# Shaping a nanobody interface with Peptidase S24-like

The target is Peptidase S24-like from Pseudonocardiaceae.

Target sequence: MKSLGRWPWRRLLVRGPSMVPTLRDRDVVLLRLRGSVRQGDVALVRWAQRPGQLSVKRALRRDGDGWHVEGDNAFGSTDSRELGPAEVLGVIRWRLWPKPGRLR

Starting nanobody, numbered sequentially: EVQLVESGGRLVRTGGSLRLSCAASGYTFDLYAMGWFRQAPGKEREVVAAISAAPDVTWYADSVKGRFTISRDNAKNTVYLQMNSLKPEDTAVYYCARDHVGVVWFGRRENYAYWGQGTQVTVSS

Modelled complex:
């Protein structure tokens, strides 16, 4: 690939505990913008009612034009159970730091 | 160490335009949200615009929506504020700021800790 005009990859800093144990606060992950999300993918999402907030959650099922998403943390996550379907902005399949690896 | 250096502030007439720049160094720029704040004499510092680390999701205070545009250039470690249709009430020292903890609610003042020195914008009648 010689052209990089619409490069879709970004690093992303994870914040908060809602994806524990899959991702922890301050993990750095590889975000792919505009990638096709599938059931079970970890995704970067937002809700229209919270326009200044971005979140990392697991996409569990399609729900209208968006996705029902939930945090992996059994002890706490604010997600589609409260906020309804989310818009997916990108998909996350790899952690880069501190422990590089593919997400499950 | 984190350093943020604002530039571009000057005297402009009502209805004029101005672009502010903020050069950032000392940290991994593309991982953090950035914001522009302003402080008028005798007033508290207030957030006017913010931009997420990725993707480029923006937030604006109601007083500047439609007139101001925040943007970032990760290759140059720089955040910008384009200010159009300036009014006398936009007169203030403008500060850029970096997110203190990484992005959750990047339009909130309490999430920012590292600040530049400020650049003066004065809008004359």
């Amino acid at each position: 690939m010689k052209s990089l005009g619409r490069w879709p990859w970004r690093r992303l800093l994870v914040r908060g505990p809602s994806m524990v144990p899959t991702l922890r606060d301050r993990d750095v992950v590889l975000l792919r913008l505009r990638g096709s999300v599938r059931q079970g993918d970890v995704a970067l999402v937002r809700w229209a009612q919270r326009p200044g907030q971005l979140s990392v959650k697991r996409a569990l099922r399609r729900d209208g034009d968006g996705w029902h998403v939930e945090g992996d943390n059994a002890f706490g996550s604010t997600d589609s159970r409260e906020l309804g379907p989310a818009e997916v902005l990108g998909v996350i399949r790899w952690r880069l730091w501190p422990k590089p690896g593919r997400l499950r | 160490e984190v350093q943020l250096v604002e530039s571009g502030g000057r005297l402009v007439r009502t209805g004029g335009s101005l672009r502010l720049s903020c050069a950032a160094s000392g940290y991994t720029f593309d991982l953090y949200a950035m914001g522009w704040f302003r402080q008028a004499p005798g007033k508290e510092r207030e957030v006017v615009a913010a931009i997420s680390a990725a993707p480029d999701v923006t937030w604006y205070a109601d007083s500047v929506k439609g007139r101001f545009t925040i943007s970032r250039d990760n290759a140059k470690n720089t955040v910008y504020l384009q200010m159009n249709s300036l009014k006398p009430e936009d007169t203030a020292v403008y500060y850029c700021a970096r997110d203190h903890v990484g992005v959750v609610w990047f339009g909130r003042r309490e999430n920012y800790a590292y600040w530049g020195q400020g650049t003066q914008v004065t809008v004359s009648s």

All structures and binding outcomes here come from computation, and none has been measured.

## CDR1 and the target strand around R11

The first mutant, L31G+S52R, is a poorer predicted binder than the starting design, which remains the incumbent. L31 in CDR1 rests against target R11, while S52 in CDR2 only grazes target L54. Glycine removes a packing side chain and arginine adds bulk and charge, so either could be responsible. The mutant cannot be placed reliably on the target, leaving its new contacts unknown.

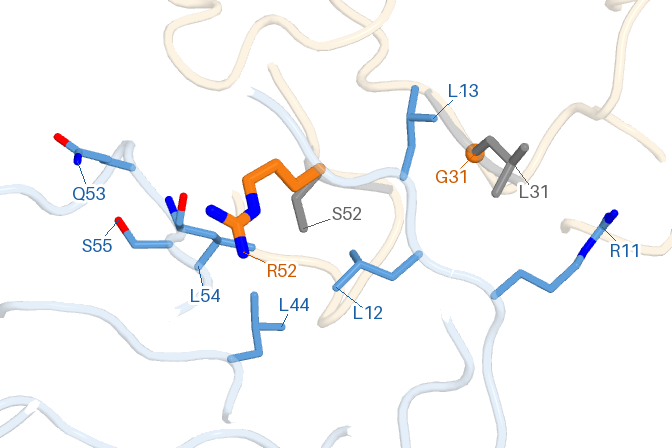
L31G+S52R is laid onto the incumbent's pose near target R11 and L54, with old side chains in gray, new ones in orange and target residues in blue. Dashes in these pictures mark polar contacts in a single prediction; only those that persist from model to model count as bonds in the text.

Y32W is predicted to diminish binding. The CDR1 tyrosine lies against target L13, a hydrophobic strand residue well suited to meeting a ring. Tryptophan is also aromatic but may be too large here, although its modelled position is too uncertain to confirm that.

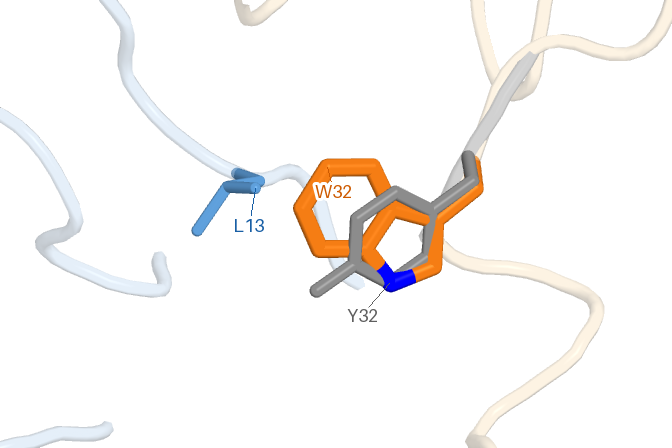
Y32W is overlaid on the incumbent's pose beside target L13.

With D30W, predicted affinity is lower. D30 in CDR1 forms a salt bridge with target R11, which neutral tryptophan cannot reproduce. No dependable binding geometry emerges, but the missing negative charge is a plausible cause.

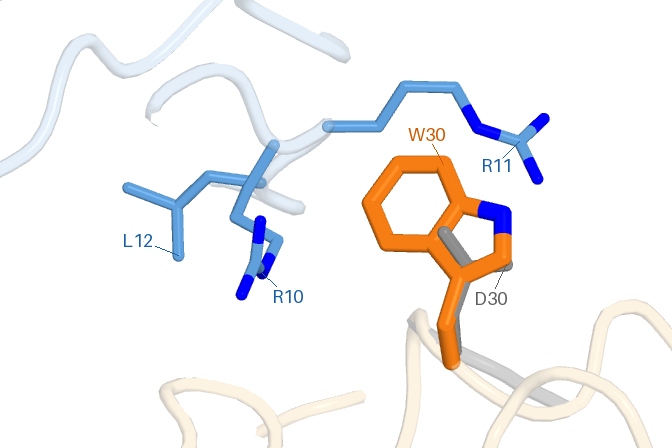
D30W is superimposed on the incumbent's pose alongside target R10, R11 and L12.

D30L+L31I is predicted to destabilize the complex. Both original residues contact target R11: leucine at 30 removes the charge, and isoleucine at 31 moves a side-chain branch closer to the backbone. The new contacts are uncertain. The result fits a need for the acid at 30, though L31I may contribute.

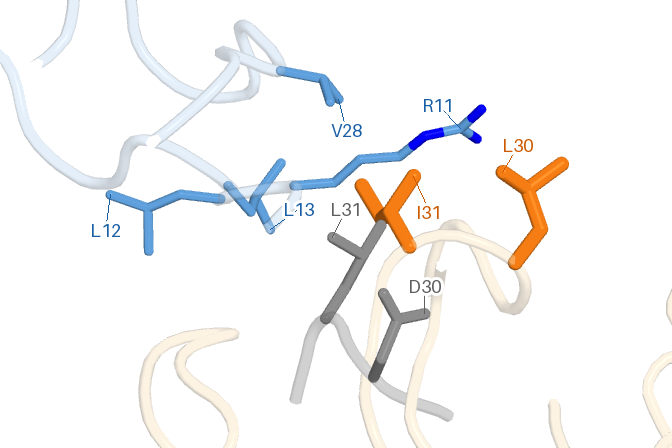
D30L+L31I appears with target R11, L12, L13 and V28.

## CDR3 and the margins of the interface

G102A+F106P gives a poorer predicted binder. In CDR3, G102 brushes target L13 and R15, while F106 lies against target G52 and shares a backbone hydrogen bond with it. Proline lacks an amide hydrogen and restricts the backbone, so it could disrupt that pairing. With no reliable placement and two simultaneous mutations, the cause stays open.

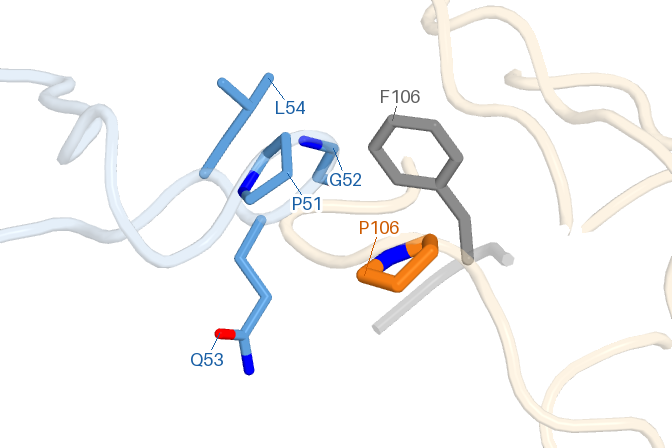
The F106P mutation is shown with target P51, G52, Q53 and L54.

Predicted affinity is lower for V104A. This CDR3 valine makes only glancing contact with target G52, Q53 and L54, and the alanine mutant has no well-defined binding mode. Such light contacts do not explain the loss.

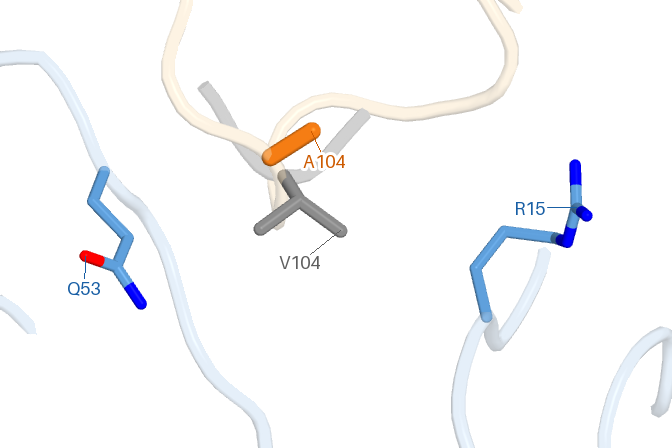
V104A is shown near target R15 and Q53.

A33V is predicted to diminish binding, so the starting design is still the incumbent. A33 in CDR1 has no consistent target contact, and the mutant's placement is unresolved. Any effect may be indirect, with the larger valine disturbing how the nanobody's loops sit together.

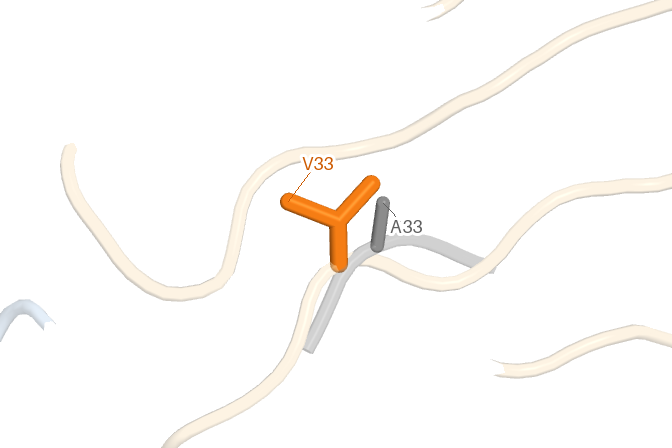
A33V is shown with no target residue close enough to draw.

G107N is a better predicted binder and becomes the incumbent. Glycine at this CDR3 position has no lasting contact, whereas asparagine reaches target G52. In CDR2, W59 also gains contact with target P51. The added side chain appears to help both binder loops settle around the same target loop.

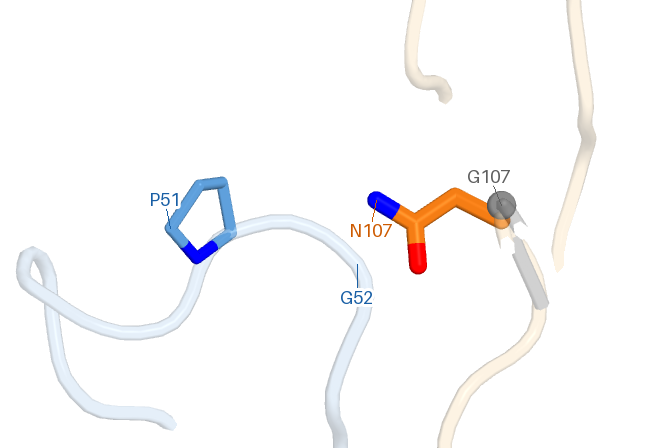
G107N is shown beside target P51 and G52.

## CDR2 and the aromatic contacts

V57A, added to G107N, is predicted to stabilize the complex and is carried forward. The CDR2 valine sits against target L54, while alanine only skims target L54 and R46. Nearby, binder D56 gains a salt bridge with target R10, and binder P55 loses contact with target L33. A smaller side chain may let CDR2 shift, trading some hydrophobic packing for a charge pair.

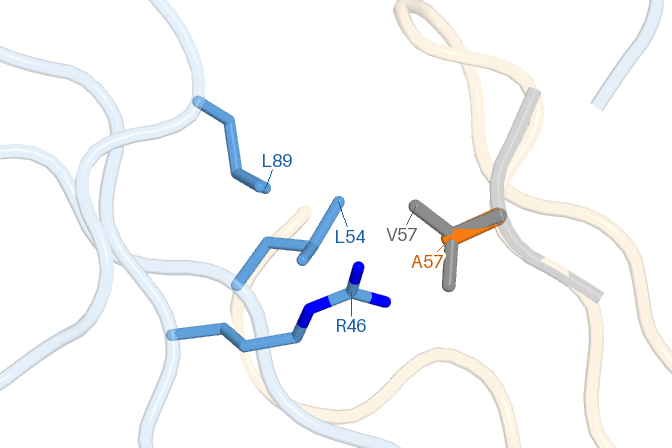
V57A appears among target R46, L54 and L89.

W105N is a much poorer predicted binder. The CDR3 tryptophan spreads across target R50, G52 and Q53, whereas asparagine scarcely reaches G52 and Q53. Binder L31 also loses contact with target L12, and the salt bridge from binder D56 to target R10 disappears. The broad ring probably both covers this target loop and steadies the wider interface.

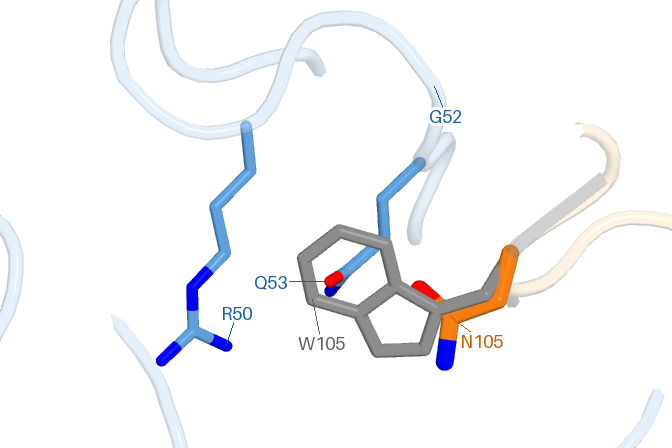
W105N is shown against target R50, G52 and Q53.

Y32L is predicted to destabilize the complex severely. It removes the ring that meets target L13, and the mutant cannot be positioned with confidence. Since tryptophan also fares poorly here, neither hydrophobicity nor aromaticity alone seems sufficient. Tyrosine's particular shape, or perhaps its hydroxyl, may be what matters.

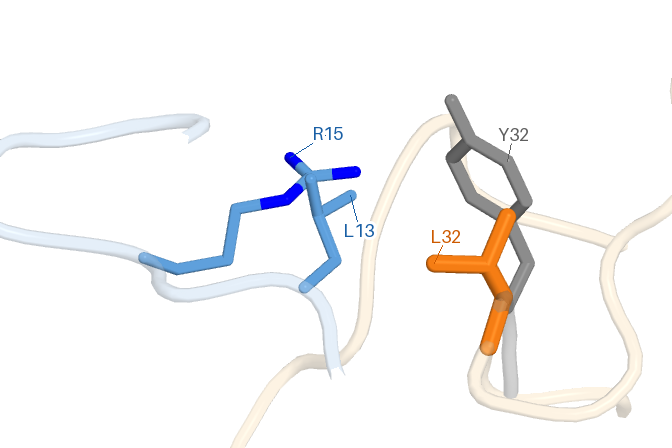
Y32L is laid onto the incumbent's pose near target L13 and R15.

## The middle of CDR3

V104W leaves predicted affinity essentially unchanged and is not kept. In the incumbent, valine contacts target Q53, while tryptophan leans on target R15 instead. Binder V103 gains target L12, binder F106 gains target L54, and binder P55 exchanges target L44 for L33. The interface apparently accommodates the bulk by rearranging, so added contacts need not bring a net benefit.

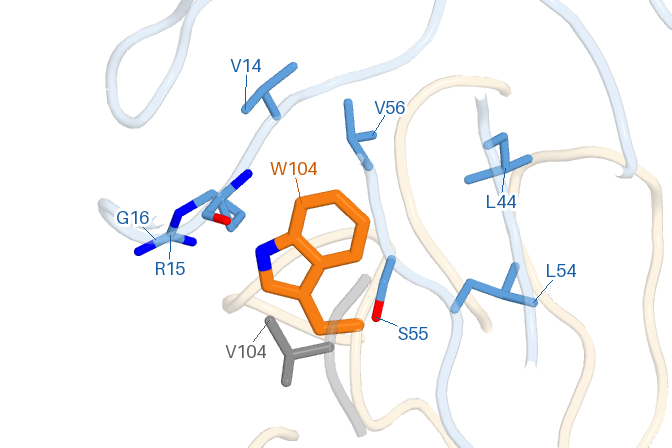
V104W is shown with surrounding target residues including R15, L44 and L54.

G102D+V103W is predicted to diminish binding. Both original residues touch the target only lightly. The new aspartate forms a salt bridge with target R26 but also approaches target D25, where repulsion may offset the attraction. Tryptophan merely grazes target R15 despite its size, and binder P55 regains target L33. Neither mutation is tested alone, so the loss cannot be assigned.

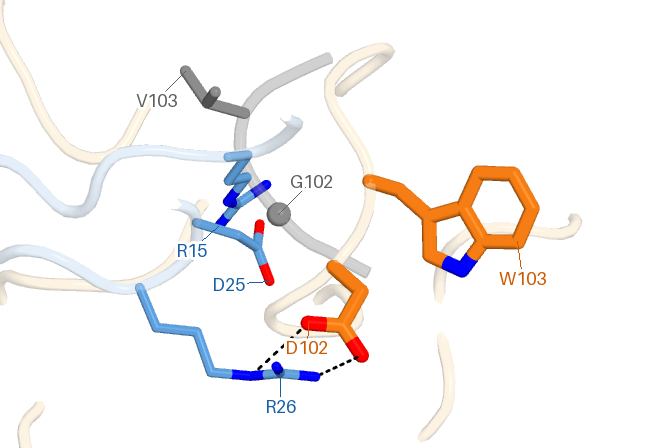
G102D+V103W is shown near target R15, D25 and R26, with the incumbent laid onto the mutant's pose.

## CDR2 and its neighbouring loops

Predicted affinity is far lower with D56E. D56 pairs with target R10 in the incumbent, and glutamate keeps that charge while adding one methylene group. The mutant's binding geometry is uncertain, but the result suggests that side-chain length or local loop shape matters here beyond charge alone.

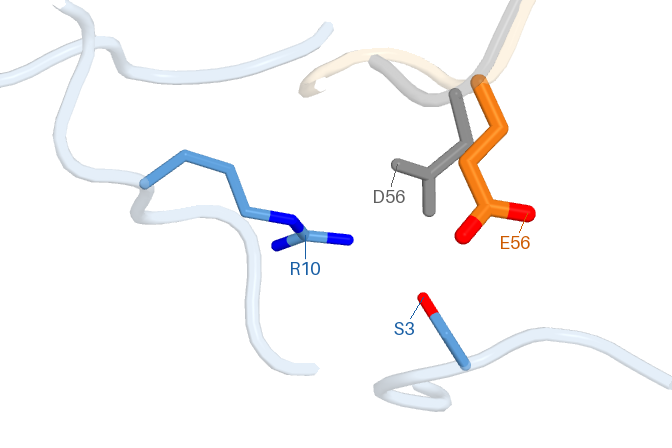
D56E appears with target S3 and R10.

L31W+W59Y is a far poorer predicted binder. L31 fits against target R11 and L12, and W59 against target P51. Tryptophan at 31 might crowd the strand, while tyrosine at 59 offers the proline a smaller aromatic face. No trustworthy arrangement emerges to distinguish these explanations.

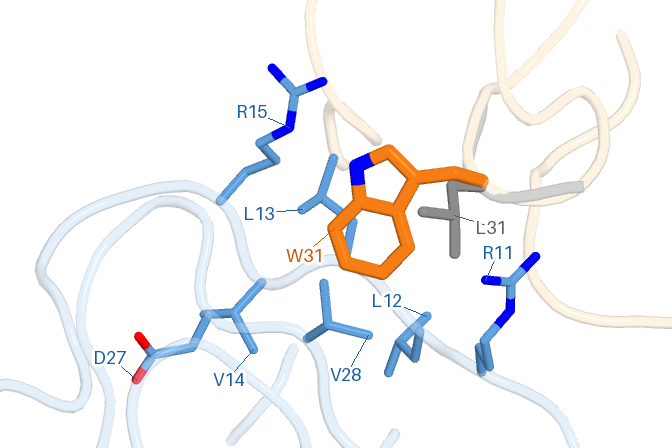
The L31W mutation is overlaid on the incumbent's pose near target R11, L12 and L13.

P55V+V104G is predicted to boost binding greatly, and both mutations are kept. In CDR2, proline contacts target L44 and L89, while valine retains only L44. In CDR3, glycine gives up valine's contact with target Q53 and forms a backbone hydrogen bond with target L54. Neighbouring binder V103 now nestles against target L12 and L44 and bonds to the backbone of target L13. Meanwhile, target R10 loses its packing with binder A54 and its salt bridge with binder D56.

Glycine's backbone freedom may let CDR3 pair with the target in a way that alanine, valine and tryptophan do not. Replacing proline could also relax CDR2, however, so neither mutation can take sole credit.

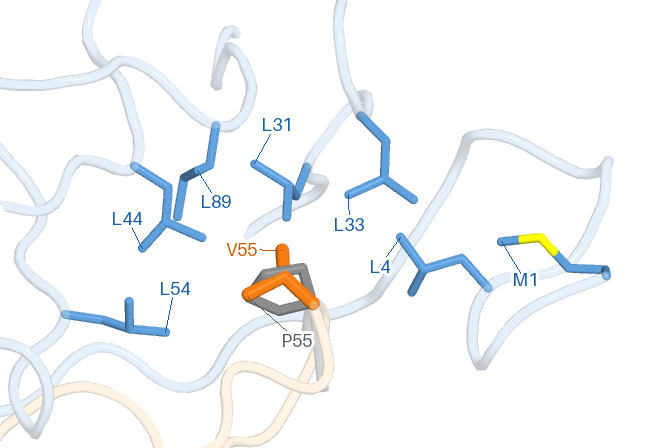
The P55V mutation is shown among target residues including L33, L44 and L89.

## The whole interface

The best design carries P55V+V57A+V104G+G107N. It is a far better predicted binder than the start, with a confidently modelled interface.

Final sequence: EVQLVESGGRLVRTGGSLRLSCAASGYTFDLYAMGWFRQAPGKEREVVAAISAAVDATWYADSVKGRFTISRDNAKNTVYLQMNSLKPEDTAVYYCARDHVGVGWFNRRENYAYWGQGTQVTVSS

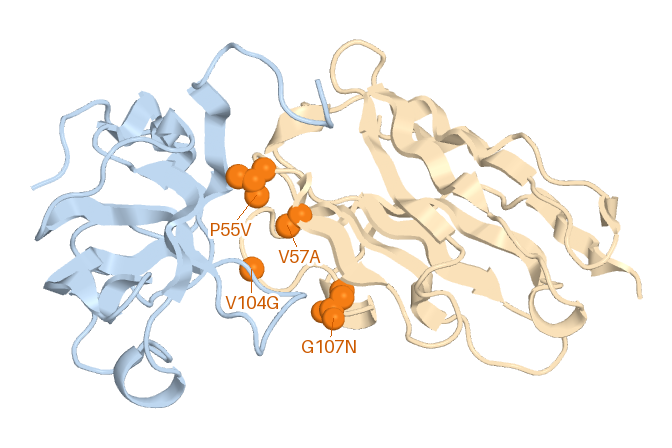
The final complex shows the target in pale blue and the nanobody in pale orange, with side chains that differ from the start as orange spheres.

The predictions favor a CDR3 that combines backbone pairing with close packing. Binder H100, V103, G104 and F106 make hydrogen bonds involving the backbone with target R15, L13, L54 and G52, respectively. Compact, hydrophobic V103 sits among target L12, L44, L54 and S55. The target loop from R50 to Q53 suits broad aromatic side chains, most clearly binder W105, accompanied by W59, F106 and the smaller N107.

Along the target strand from R11 to L13, the predictions favor the original CDR1: an acid at 30, leucine at 31, tyrosine at 32 and a small residue at 33, although position 31 is never varied alone. In CDR2 they favor alanine at 57, accommodate valine at 55 and prefer aspartate to glutamate at 56. D56 ends up against target L4, so its earlier salt bridge appears dispensable.

The changes to avoid, by these predictions, are removing the charge at 30, swapping Y32 for leucine or tryptophan, enlarging A33, lengthening D56 and shrinking W105. Proline at 106 and an acid near target D25 also deserve caution, though the evidence against each comes only from paired mutations.